User: How can a binder grip exposed β-strands where valines lie among polar and charged side chains? The target is an acyl-CoA thioester hydrolase from Actinomycetes, and the binder is a nanobody.

Target: MTELPRRDPESGLPFAEVTRRIEWSDTDASGHHHNSVVWRFVESCEAQLFRELGYLESYFNGAPRVHQTVDYENKLYFGQNTTTKVGLTKVGNSSLSFWFELWGEEQGDRPRRRAASGRFVTVHVAQGTETAIPWPDDLRQALLGTATSD

Starting nanobody: EVQLVESGGGLVQPGGSLRLSCAASGFTDSIVFMSWVRQAPGKGLEWVATIFLDDGGTDYVDSVKGRFTISRDNAKKSLYLQMNSLRAEDTAVYYCAAFDEGLIGKILPYAYRGQGTLVTVSS

Reply: It has to cover hydrophobic surface while giving partners to the polar groups it takes out of water. All structures and outcomes here come from computation, with nothing measured by experiment. Nanobody numbering is sequential, and each design is made from and compared with the incumbent, the best so far.

User: What do p.Gly57Arg in CDR2 and p.Ile107Phe in CDR3 do?

Reply: Together they are predicted to improve binding, and both are kept. Gly57 only grazes target Arg119, whereas Arg57 lies against target Gly118 and Arg119, despite the like charge, and hydrogen-bonds to Ser117's backbone and side chain. Phe107 gains target Val66 and Val123 but gives up Ala132 and a backbone hydrogen bond to Glu130. Binder Asp54 loses its salt bridge to Arg119. Neither substitution can take sole credit.

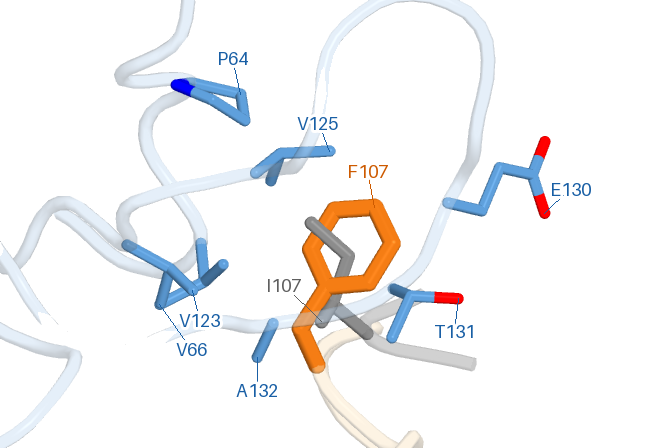
The p.Ile107Phe substitution, old side chain gray and new orange, with target residues including Val66, Val123 and Glu130 in blue. These views use one predicted model apiece and draw its polar contacts as dashes; the discussion ignores those that don't recur across predictions.

User: And p.Ser35Tyr in CDR1?

Reply: It comes out ahead in the prediction and becomes the incumbent. Serine hardly reaches target His67, while tyrosine rests against it, probably filling spare space. Binder Thr50 also gains contact with target Thr69.

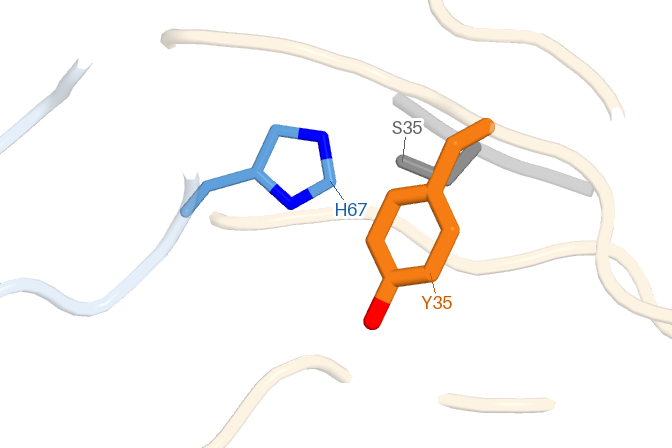
The p.Ser35Tyr substitution beside target His67.

User: What about p.Arg57Tyr with p.Phe107Asp?

Reply: The pair is predicted to be harmful, so the incumbent stays. Tyr57 still touches target Arg119 but lacks the hydrogen bonds to Ser117, a plausible cost. In these models, position 107 only brushes target Glu130 before and after.

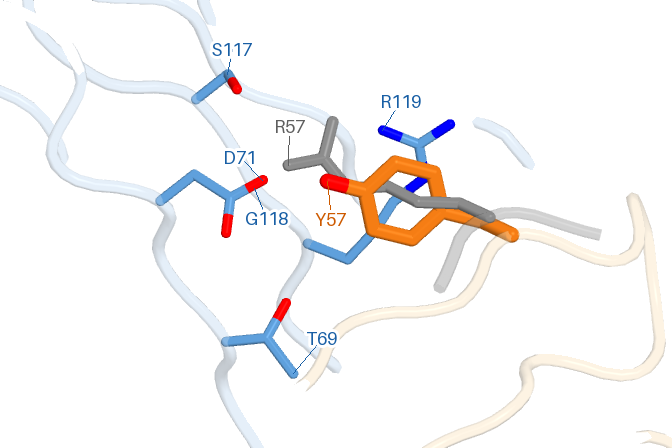
The p.Arg57Tyr substitution near target Ser117, Gly118 and Arg119.

User: How do p.Phe33Tyr in CDR1 and p.Phe52Val in CDR2 fare?

Reply: They come out far behind in the prediction and are dropped. In the incumbent, Phe33 covers target His67 and Val121, and Phe52 spans His67, Thr69 and Arg119. The variant cannot be placed reliably, so its contacts are unknown.

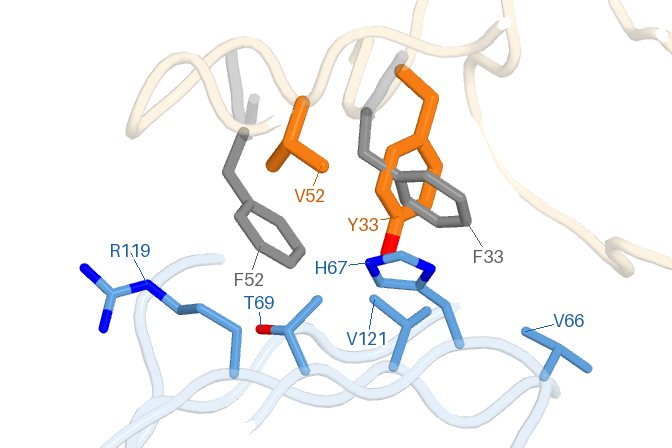
The p.Phe33Tyr and p.Phe52Val substitutions with target His67, Thr69 and Val121.

User: What does p.Arg57Thr do alone?

Reply: It is predicted to impair binding, and Arg57 stays. Threonine hydrogen-bonds to target Arg119, and binder Asp54 regains its salt bridge, but the contacts with target Ser117 and Gly118 disappear. Arginine's reach seems worth more than relief from charge repulsion.

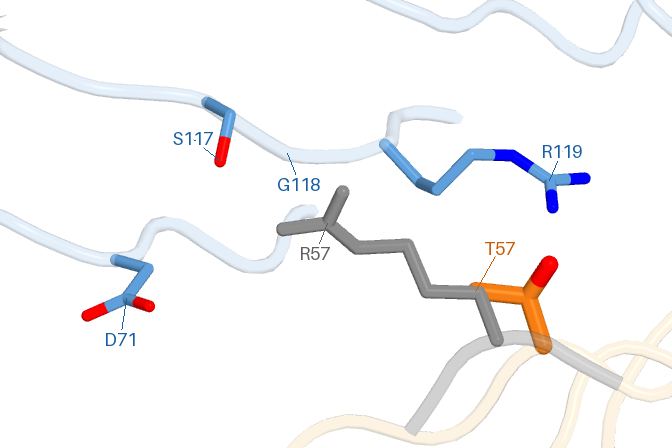
The p.Arg57Thr substitution alongside target Ser117, Gly118 and Arg119.

User: And p.Phe33His with p.Arg57Gly?

Reply: This design is predicted to be very harmful and is discarded. No dependable complex emerges. Histidine puts a more polar ring where Phe33 meets target His67 and Val121, and glycine removes the side chain that reaches Ser117. Either could matter.

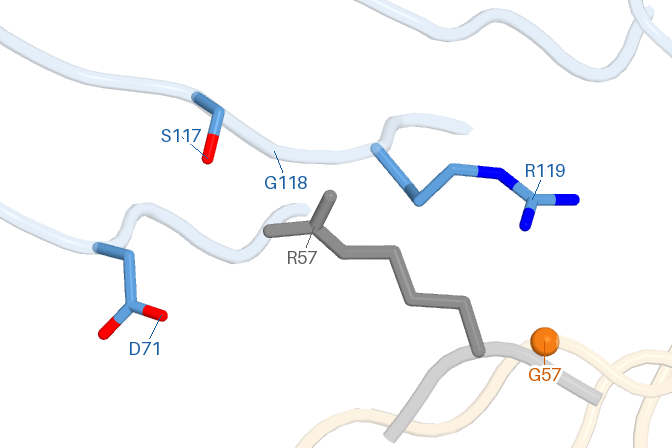
The p.Arg57Gly substitution with target Ser117, Gly118 and Arg119.

User: What happens with p.Glu101Leu and p.Leu108Met in CDR3?

Reply: They are predicted to impair binding severely, and neither is kept. Glu101 hydrogen-bonds to the backbone of target Asn93, Ser94 and Ser95 and to the Ser95 hydroxyl, while Leu108 touches target Val123, Glu130 and Ala132. The variant's placement is uncertain, but leucine's side chain cannot make those bonds, which may explain the loss.

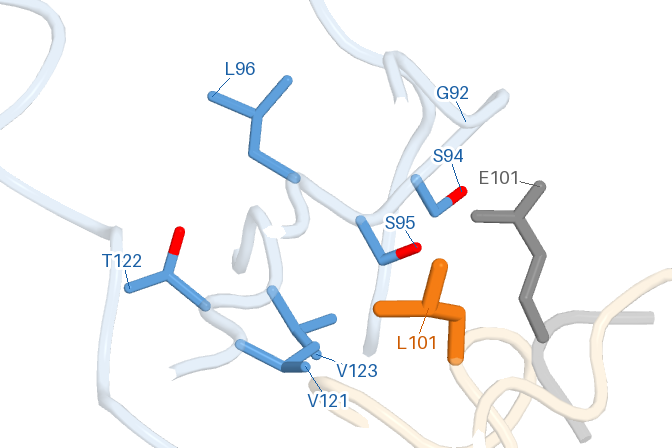
The p.Glu101Leu substitution, laid onto the earlier design's pose, near target Gly92, Ser94 and Ser95.

User: How about p.Asp54Ser in CDR2 and p.Gly105His in CDR3?

Reply: The combination is predicted to be helpful and becomes the incumbent. Ser54 keeps aspartate's hydrogen bond to target Thr89 and adds close contact with Thr89 and Lys90, so a small neutral group may fit better. His105, like glycine, only skims target Ala132. Binder Phe52 gains target Val121, and binder Asp62 no longer sits near the like-charged target Asp71. Each substitution's share is unresolved.

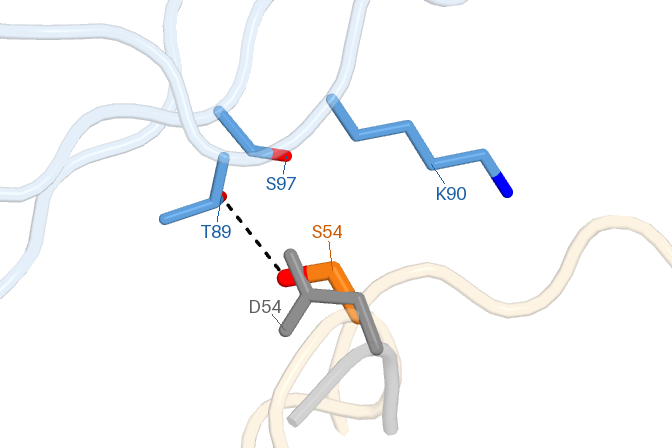
The p.Asp54Ser substitution beside target Thr89, Lys90 and Ser97.

User: What do p.His105Trp and p.Leu108Lys do?

Reply: They come out about level in the prediction, so the incumbent stands. Trp105 spreads over target Ala132, Ile133 and Pro134, while Lys108 loses leucine's faint touch on Glu130. Either the added surface is worth little or the effects cancel.

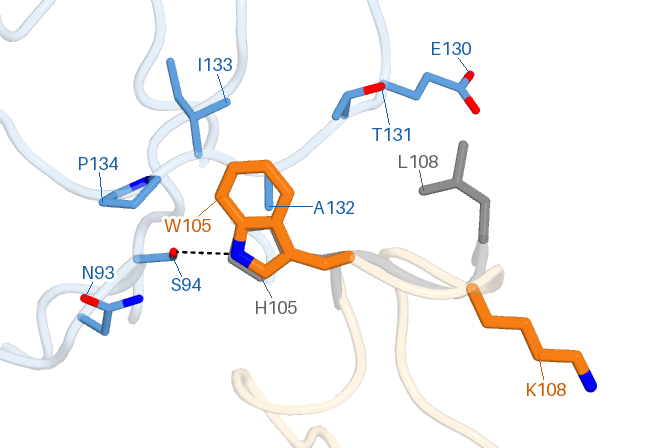
The p.His105Trp and p.Leu108Lys substitutions near target Glu130, Ala132, Ile133 and Pro134.

User: And p.His105Gly with its neighbor p.Lys106Thr?

Reply: These are predicted to be harmless, without a gain, and are not adopted. Gly105 grazes target Glu130 as well as Ala132, and Thr106 brushes Glu130 where lysine has no lasting contact. Both positions look peripheral.

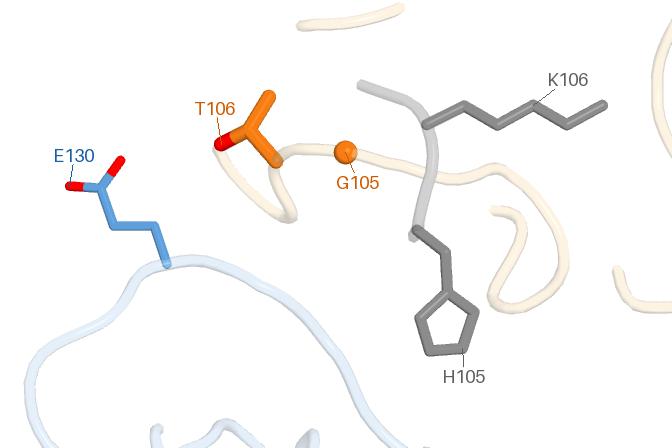
The p.His105Gly and p.Lys106Thr substitutions by target Glu130, with the old binder laid onto the new pose.

User: What about p.Asp55Thr in CDR2 with p.Glu101Ser?

Reply: The prediction puts this design far behind, and it is dropped. It has no trustworthy pose. Threonine lacks the charge for Asp55's salt bridge to target Arg119, and serine is probably too short to replace Glu101 at target Asn93 to Ser95. The two losses cannot be separated.

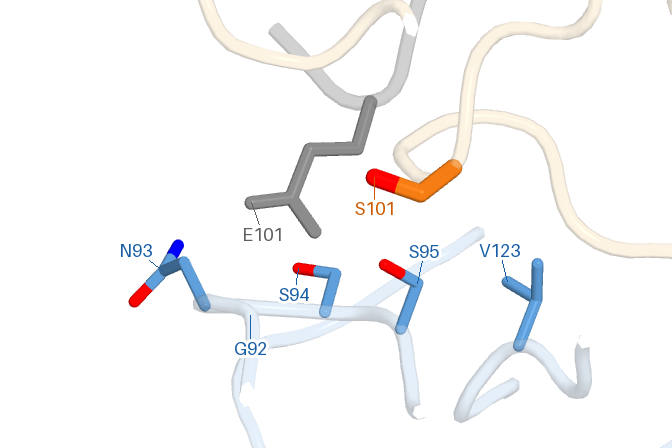
The p.Glu101Ser substitution, laid onto the earlier design's pose, with target Asn93, Ser94 and Ser95.

User: How do p.Leu108Ile and p.Tyr110Asp in CDR3 fare?

Reply: Predicted binding is essentially unchanged, and the incumbent remains. Ile108 loses a marginal contact with target Glu130, and neither residue at 110 engages the target consistently, so there seems little to lose.

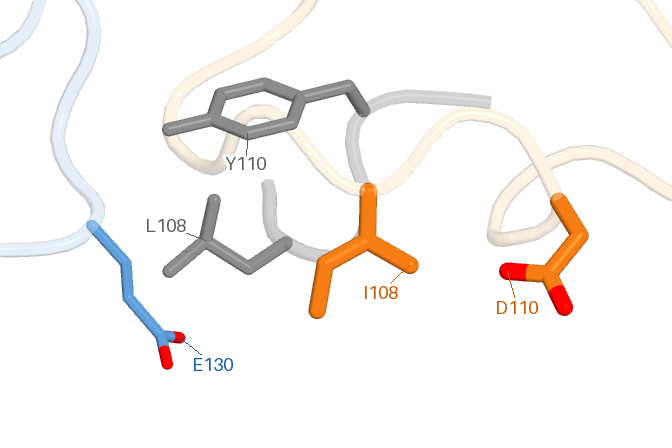
The p.Leu108Ile and p.Tyr110Asp substitutions with target Glu130, the old binder laid onto the new pose.

User: And p.Tyr110Asn alone?

Reply: It is predicted to be harmless but no better, so Tyr110 stays. Neither side chain holds a target contact, which likely explains the tolerance.

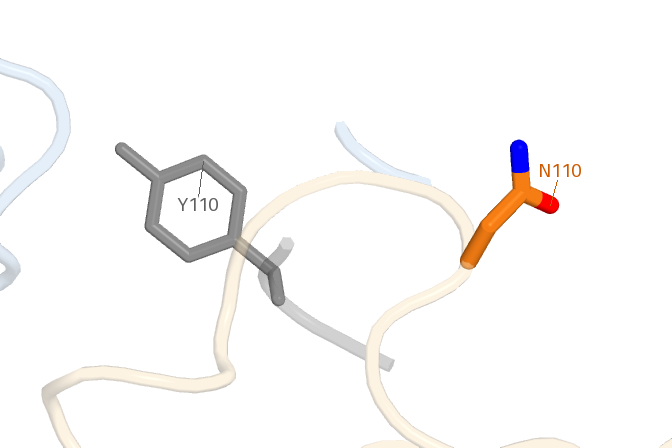
The p.Tyr110Asn substitution, the old binder laid onto the new pose, with no target residue near enough to draw.

User: What follows from p.Phe33Asp and p.Tyr35Ile?

Reply: They are predicted to be very harmful and are discarded. Both original rings lie against target His67, with Phe33 also covering Val66 and Val121. Without them the nanobody is modelled in a different pose, Asp33 forming a salt bridge with target Arg110 and Ile35 touching target Trp24 and Phe78. A carboxylate probably suits the original valine patch poorly.

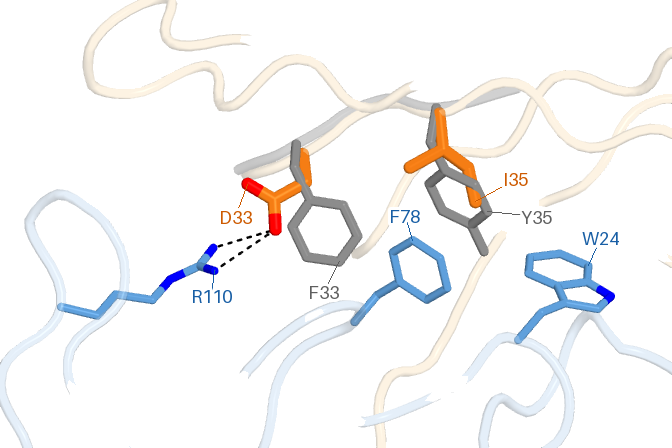
The p.Phe33Asp and p.Tyr35Ile substitutions with target Trp24, Phe78 and Arg110, the old binder laid onto the new pose.

User: What about p.Phe33Tyr with CDR3's p.Phe99Leu?

Reply: This design comes out behind in the prediction and is not kept. Tyr33 retains target His67 and Val121 but trades packing against Val66 for a hydrogen bond to its backbone. Phe99 sits on target Val66 and Val123, which the smaller leucine scarcely reaches, so looser packing may be the cost. Because Tyr33 can occupy the site here, Val52 may account for much of the larger loss in the earlier pairing.

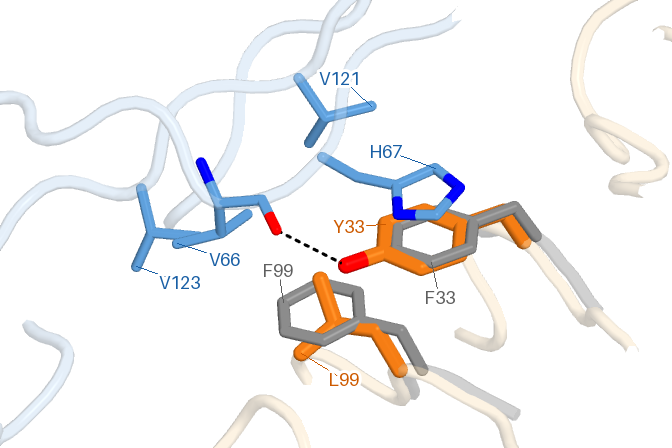
The p.Phe33Tyr and p.Phe99Leu substitutions with target Val66, His67, Val121 and Val123.

User: And p.Arg57Gly with p.His105Gly?

Reply: They are predicted to impair binding greatly, so the incumbent holds. Gly57 loses target Ser117 and Gly118 and only grazes Arg119, while Gly105 loses a faint contact with Ala132. Binder Phe52 also leaves target Val121, and binder Ser54 loses its hydrogen bond to Thr89. Since Gly105 is tolerated alongside Thr106, removing Arg57 is the likelier cause.

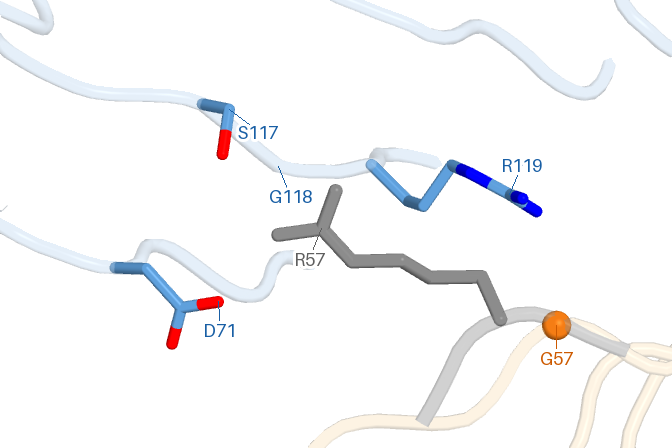
The p.Arg57Gly substitution near target Asp71, Ser117, Gly118 and Arg119.

User: Which design is best overall?

Reply: The one carrying p.Ser35Tyr, p.Asp54Ser, p.Gly57Arg, p.Gly105His and p.Ile107Phe. It comes out far ahead of the start in the prediction, with a confidently modelled interface.

Final nanobody: EVQLVESGGGLVQPGGSLRLSCAASGFTDSIVFMYWVRQAPGKGLEWVATIFLSDGRTDYVDSVKGRFTISRDNAKKSLYLQMNSLRAEDTAVYYCAAFDEGLIHKFLPYAYRGQGTLVTVSS

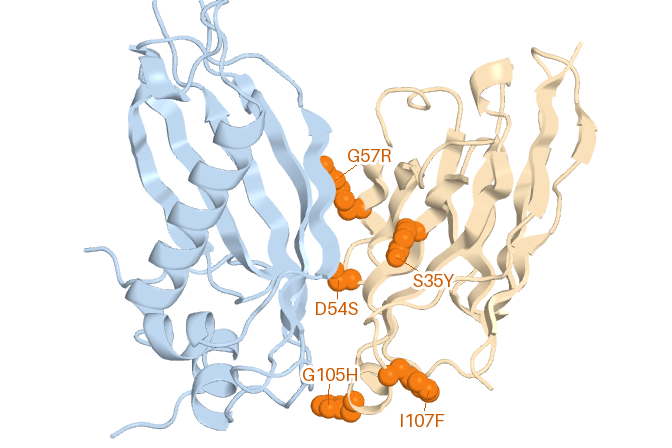
The whole final complex, target pale blue and binder pale orange, with side chains that differ from the start as orange spheres.

User: So what does this target want from a binder?

Reply: The predictions favor an aromatic center, with binder Phe33, Tyr35, Phe52 and Phe99 covering target Val66, His67, Val121 and Val123. Around it they favor polar side chains of suitable reach: long Arg57 for target Ser117, small Ser54 by target Thr89, acidic Asp55 for target Arg119, and Glu101 for the target backbone from Asn93 to Ser95. Of these, only Tyr35 and Arg57 are supported by single substitutions; the rest are inferred from pairs and contacts.

Binder positions 105, 106 and 110 appear tolerant, as does 108 when Glu101 stays. The predictions argue against shrinking or charging the central rings, replacing Arg57 just to avoid a like charge, or removing the carboxylates at 55 and 101.